The target is human protein Hikeshi (HIKESHI).

Target sequence: MFGCLVAGRLVQTAAQQVAEDKFVFDLPDYESINHVVVFMLGTIPFPEGMGGSVYFSYPDSNGMPVWQLLGFVTNGKPSAIFKISGLKSGEGSQHPFGAMNIVRTPSVAQIGISVELLDSMAQQTPVGNAAVSSVDSFTQFTQKMLDNFYNFASSFAVSQAQMTPSPSEMFIPANVVLKWYENFQRRLAQNPLFW

Starting minibinder: SVEELAEEIRLALEYVQRMYERAKKLLEQGDVEKALRRLQLAYKWAKIALERAQELGLTELIEEAQELIQQIEELMEKIRESQ

In silico complex, binder last:
Amino acid sequence: MFGCLVAGRLVQTAAQQVAEDKFVFDLPDYESINHVVVFMLGTIPFPEGMGGSVYFSYPDSNGMPVWQLLGFVTNGKPSAIFKISGLKSGEGSQHPFGAMNIVRTPSVAQIGISVELLDSMAQQTPVGNAAVSSVDSFTQFTQKMLDNFYNFASSFAVSQAQMTPSPSEMFIPANVVLKWYENFQRRLAQNPLFW
Amino acid sequence: SVEELAEEIRLALEYVQRMYERAKKLLEQGDVEKALRRLQLAYKWAKIALERAQELGLTELIEEAQELIQQIEELMEKIRESQ
Repeated sequence: MFGCLVAGRLVQTAAQQVAEDKFVFDLPDYESINHVVVFMLGTIPFPEGMGGSVYFSYPDSNGMPVWQLLGFVTNGKPSAIFKISGLKSGEGSQHPFGAMNIVRTPSVAQIGISVELLDSMAQQTPVGNAAVSSVDSFTQFTQKMLDNFYNFASSFAVSQAQMTPSPSEMFIPANVVLKWYENFQRRLAQNPLFW
Repeated sequence: SVEELAEEIRLALEYVQRMYERAKKLLEQGDVEKALRRLQLAYKWAKIALERAQELGLTELIEEAQELIQQIEELMEKIRESQ
């Protein structure tokens, strides 16, 4: 279903379900993060006529959550890059997570994905500085993120002799990372706006 | 690999299971509208997961998805009959 990537960190692929239509990823040490990638893993798409509204949340000076709409992911645009460094001092907006009792550590930010009807999403306005605005900028950033992700994740690839199983740890086989990287890179080269 | 695709399908079915259990709890609390909305979304996800499991020939996940779909359908029908 969903993935969340920050440069220099492992990909998160197991979102916490906080409601039937709401999923979160924790972002520890959020003040060091400038950009986040939110994407569909590819096997389980959104139901027809639905998509995902993507929110960023951080604690304010009192430890209260502040939520901001970053933008959207859909079956037609299954990945997006969001700049979050400028948002850490912004005002929150109306959001679907405010009625929920979401438990979190005060120093940890969250990425929230709200599964919604596409018609409902079309009426929402993201905060103005969240999306990467230029195609060339976006393509260049995406290439740098993909290269960094591939190199970083590949450095954690292990042989069978080196495996140390842990129920709480998640692993990404290196061949899946390469396949995803090559396919995404090819699609960007063919159509820089496919995203 | 097939195993990685199976893990994504399994995770989706875990989400559907939680949606189903939450819907049952909402019905016990008398909140029929919220329960039905959860079941309708759970049903859509479960059907997608079943289709993907069938495409990959993942027999255990097919059976899990089919059981969950049947439970959801039965509960939604029970709600409709009580309205």

All structures and binding changes here are computational predictions, not measurements.

The first candidate combines M19I in the binder's first helix with E51Y in its second, and is predicted to bind slightly more weakly than the start. Isoleucine rests against target E20 as methionine does, and neither residue at position 51 keeps a steady hold on the target. This pair alone cannot show which mutation is responsible, and both are dropped.

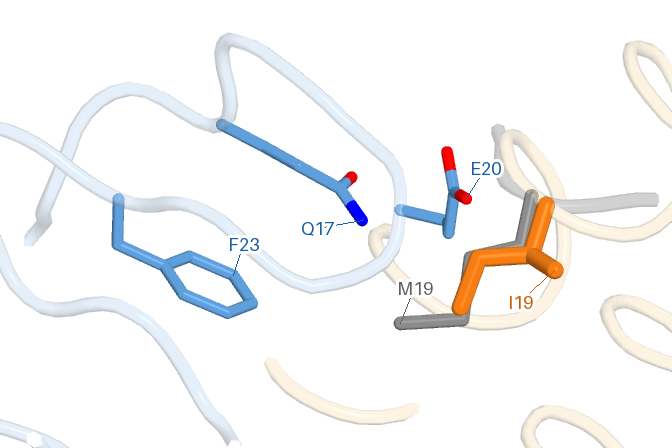
M19I near target Q17, E20 and F23, with the old side chain gray, the new one orange and target residues blue. Here and below, any dashes link polar atoms that lie close in one sampled model; the discussion ignores those that don't recur across predictions.

R38K, in the second helix, leaves predicted affinity about the same. Lysine keeps the positive charge and, like arginine, forms a salt bridge with target E20, which may be why the swap matters little. The starting sequence remains the best design so far.

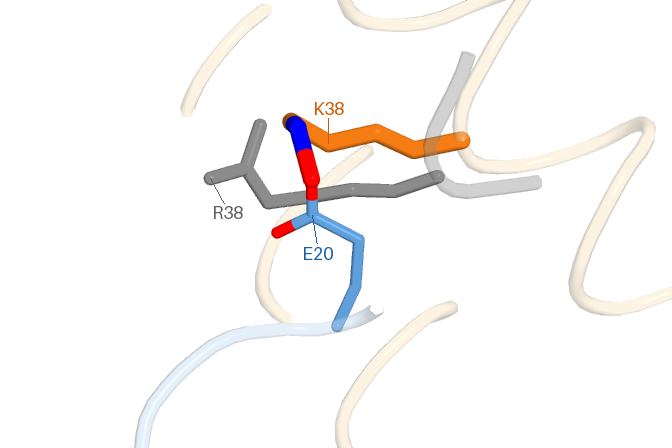
R38K beside target E20.

With L11R, M19H and R38A together, predicted affinity decreases sharply. The original binder residues touch target A14 (L11) and E20 (M19 and R38), so the mutations replace two hydrophobic side chains and remove a salt bridge partner. No reliable bound arrangement emerges, leaving no new contacts to interpret, and the candidate is discarded.

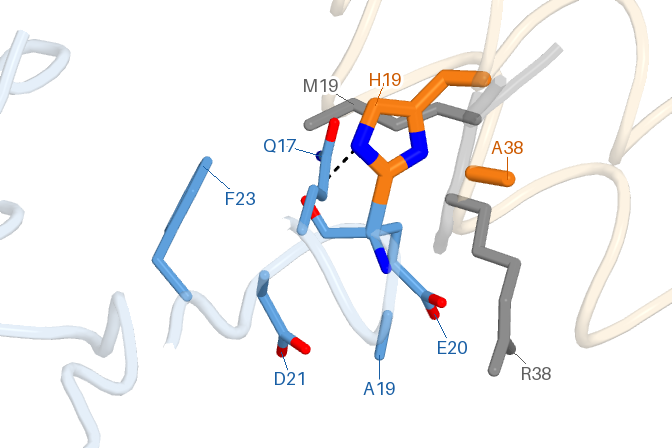
M19H and R38A with target Q17, A19, E20, D21 and F23.

M19I on its own is predicted to be helpful. Position 19 still lies against target E20, while binder W45 gains a hydrogen bond to the backbone of target P45 and contacts with target D21 and P47 are lost from binder L41 and I48. The stiffer, branched isoleucine may seat the helices a little differently. This becomes the best design so far, and suggests that E51Y is the liability in the first candidate.

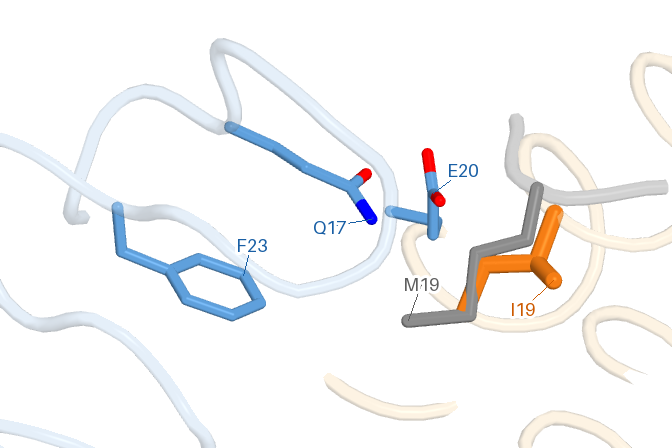
M19I alongside target Q17, E20 and F23.

Adding K44R in the second helix gives a design predicted to bind more weakly. Both side chains are positive and both lean on target P47, so the contacts offer no explanation. K44 stays.

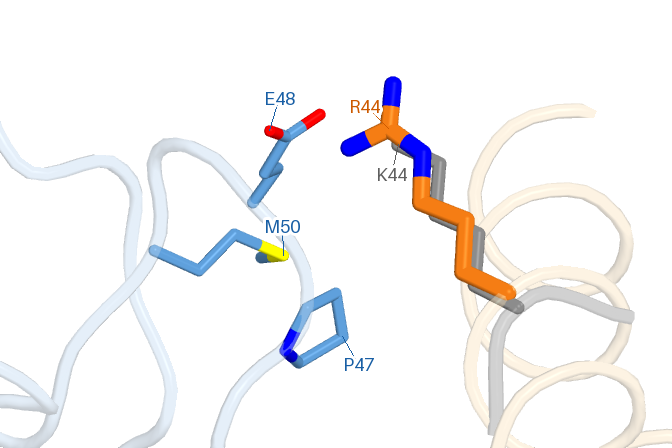
K44R near target P47, E48 and M50.

E14Q, in the first helix, is predicted to be harmless but brings no gain. Neither the acid nor the amide makes lasting contact with the target, which fits a position where charge matters little. It is not carried forward.

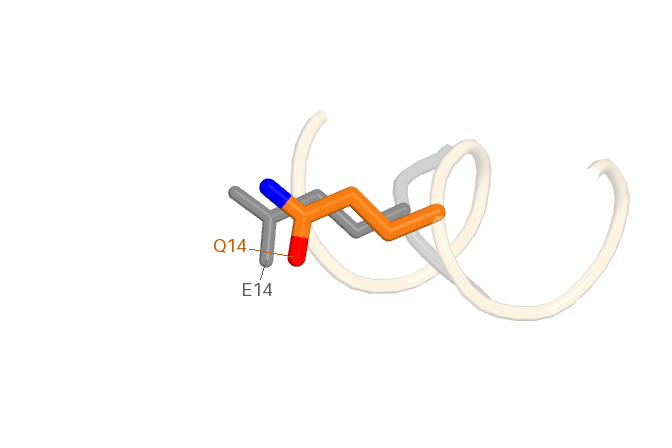
E14Q, with no target residue close enough to draw.

Predicted affinity decreases slightly with K44M. Methionine keeps the contact with target P47, but making this side chain neutral and hydrophobic buys nothing. Charge alone cannot explain the preference for lysine, since arginine also loses ground. K44 is again retained.

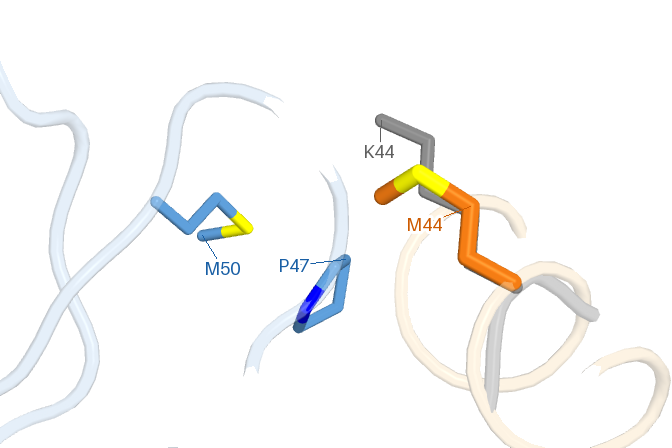
K44M next to target P47 and M50.

The combination of I9W, I19V and I48M is predicted to bind far more weakly. The three isoleucines originally touch target T43 (I9), E20 (I19), and I44 and P45 (I48). Reshaping all three may spoil the fit of both helices, but the new complex is too uncertain to say how. None is kept.

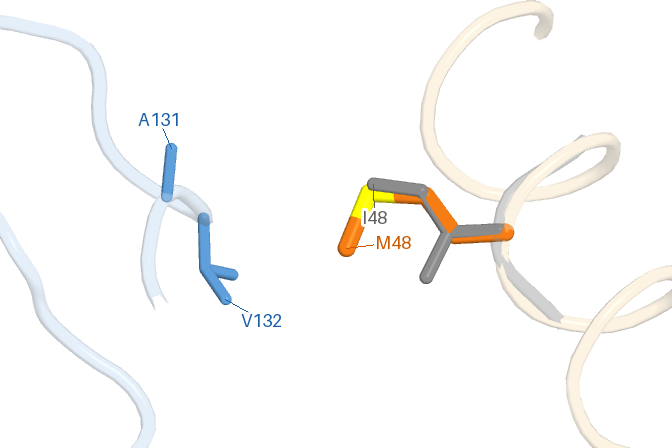
I48M near target A131 and V132, with the old binder overlaid on the new pose.

Together, L11R, Y15W and R38A are predicted to be harmful. Binder R11 keeps the contact with target A14 and adds a hydrogen bond to the backbone of T13. Tryptophan covers target M1, Q17 and F23 as tyrosine does, but loses the hydrogen bond to the backbone of target A15. Binder A38 gives up the salt bridge to target E20, and binder W45 loses its links to target F23 and P45. Any of these losses could contribute, and the M19I design stays in place.

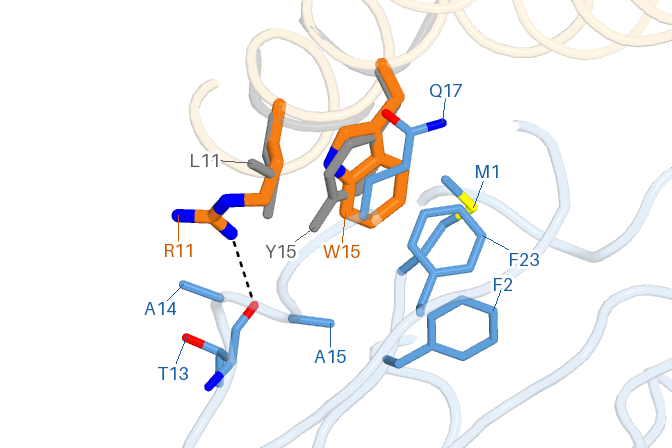
Y15W and L11R among target M1, T13, A14, A15, Q17 and F23.

With L11R, A12G and R38A, predicted affinity increases greatly. Binder R11 still meets target A14, G12 only grazes target M1 and I44 where alanine sat against them, and A38 hardly reaches target E20. The only gain is between binder L41 and target D21, so the contacts do not account for so large a change. The previous candidate shares L11R and R38A, which points to G12, the retained Y15, or both as the difference. Perhaps losing a methyl group lets the helix settle better against the target. All three mutations join M19I in the best design so far.

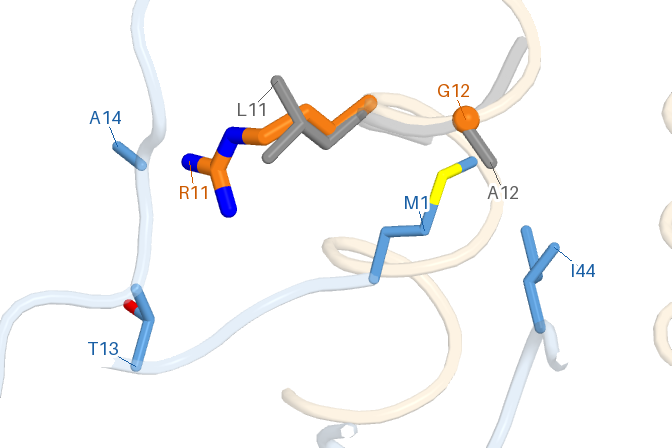
L11R and A12G facing target M1, T13, A14 and I44.

Y15A is predicted to be very harmful. The binder's tyrosine spans target M1, Q17 and F23 and hydrogen-bonds to the backbone of target A15, whereas alanine reaches only F23. It probably leaves this partly hydrophobic patch underfilled, and new contacts from binder R11 and R22 do not compensate. Y15 stays.

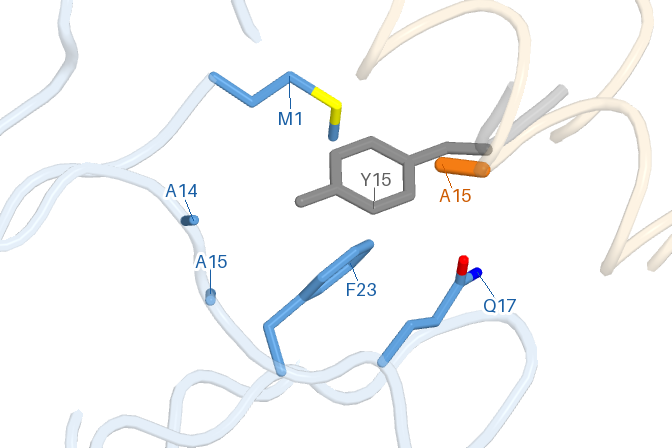
Y15A with target M1, A14, A15, Q17 and F23.

A candidate carrying E4Y and L26R, at opposite ends of the first helix, is predicted to bind more tightly. Neither original residue consistently touches the target. Y4 only brushes target T13 and L41, but R26 forms a salt bridge with target E20, and binder R22 now engages target Q17 and E20. Giving E20 a positive partner again after R38A is a plausible reason, though neither mutation is tested alone. Both are carried forward.

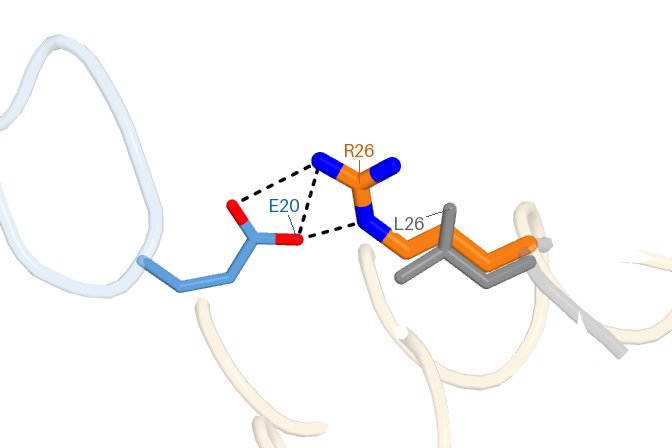
L26R beside target E20.

I48W, in the second helix, decreases predicted affinity. Isoleucine touches both I44 and P45 in a target loop, while tryptophan holds only P45. Binder E8 also loses its hydrogen bond to target T43, and binder I9 its contact there, suggesting that the large ring disturbs the fit along the loop. I48 is retained.

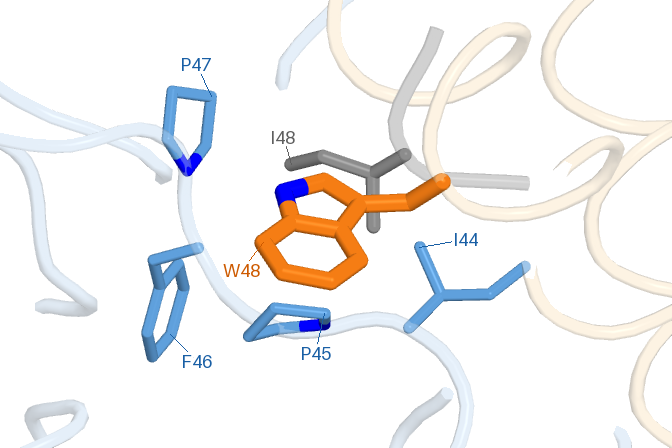
I48W against target I44, P45, F46 and P47.

The Y15M candidate is predicted to bind about as tightly as the best design so far. Methionine keeps target M1 and F23 but gives up Q17 and the hydrogen bonds made by tyrosine. Set beside Y15A, this suggests that hydrophobic filling matters more here than those bonds, although new contacts from binder Y4 to target I172, P173 and A174 may offset some loss. The mutation is not adopted.

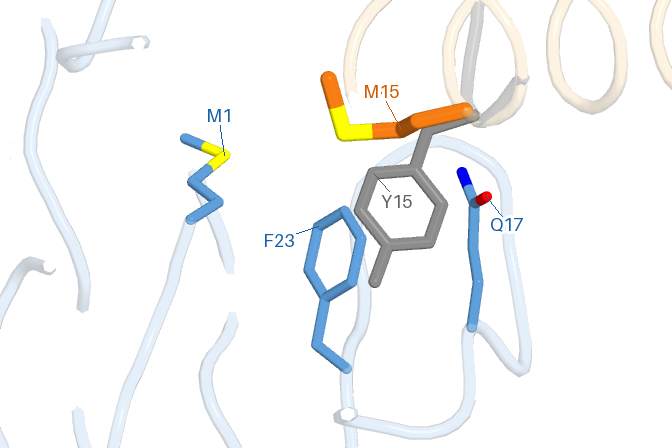
Y15M near target M1, Q17 and F23, with the old binder overlaid on the new pose.

The best design overall carries E4Y, L11R, A12G, M19I, L26R and R38A. Its interface is modelled with confidence, and it is predicted to bind far more tightly than the start.

Final sequence: SVEYLAEEIRRGLEYVQRIYERAKKRLEQGDVEKALRALQLAYKWAKIALERAQELGLTELIEEAQELIQQIEELMEKIRESQ

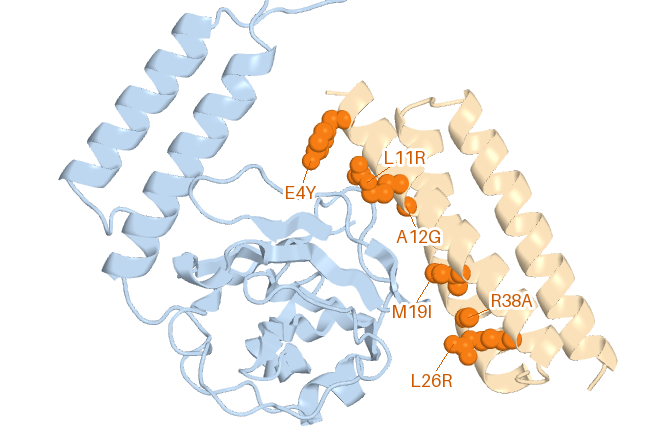
The final complex, with the target pale blue, the binder pale orange and the mutated side chains as orange spheres.

Against Hikeshi, the predictions favor a hydrophobic center built on binder positions 15, 45 and 48. Position 15 needs enough bulk to cover target M1 and F23, with tyrosine or methionine serving. W45, never varied, spans target M1, F23, P47 and V115, and isoleucine at 48 suits target I44 and P45. Nearby, binder E8, I9 and R52 hold target T43, and lysine is preferred at 44, beside target P47.

Around target E20, the predictions favor isoleucine at binder position 19 and a positive partner such as R26, whose benefit is seen only alongside Y4. R11, G12 and A38 are likewise supported only as a set. They argue against alanine at 15, tryptophan at 48, arginine or (mildly) methionine at 44, the I9W, I19V and I48M combination, and probably tyrosine at 51.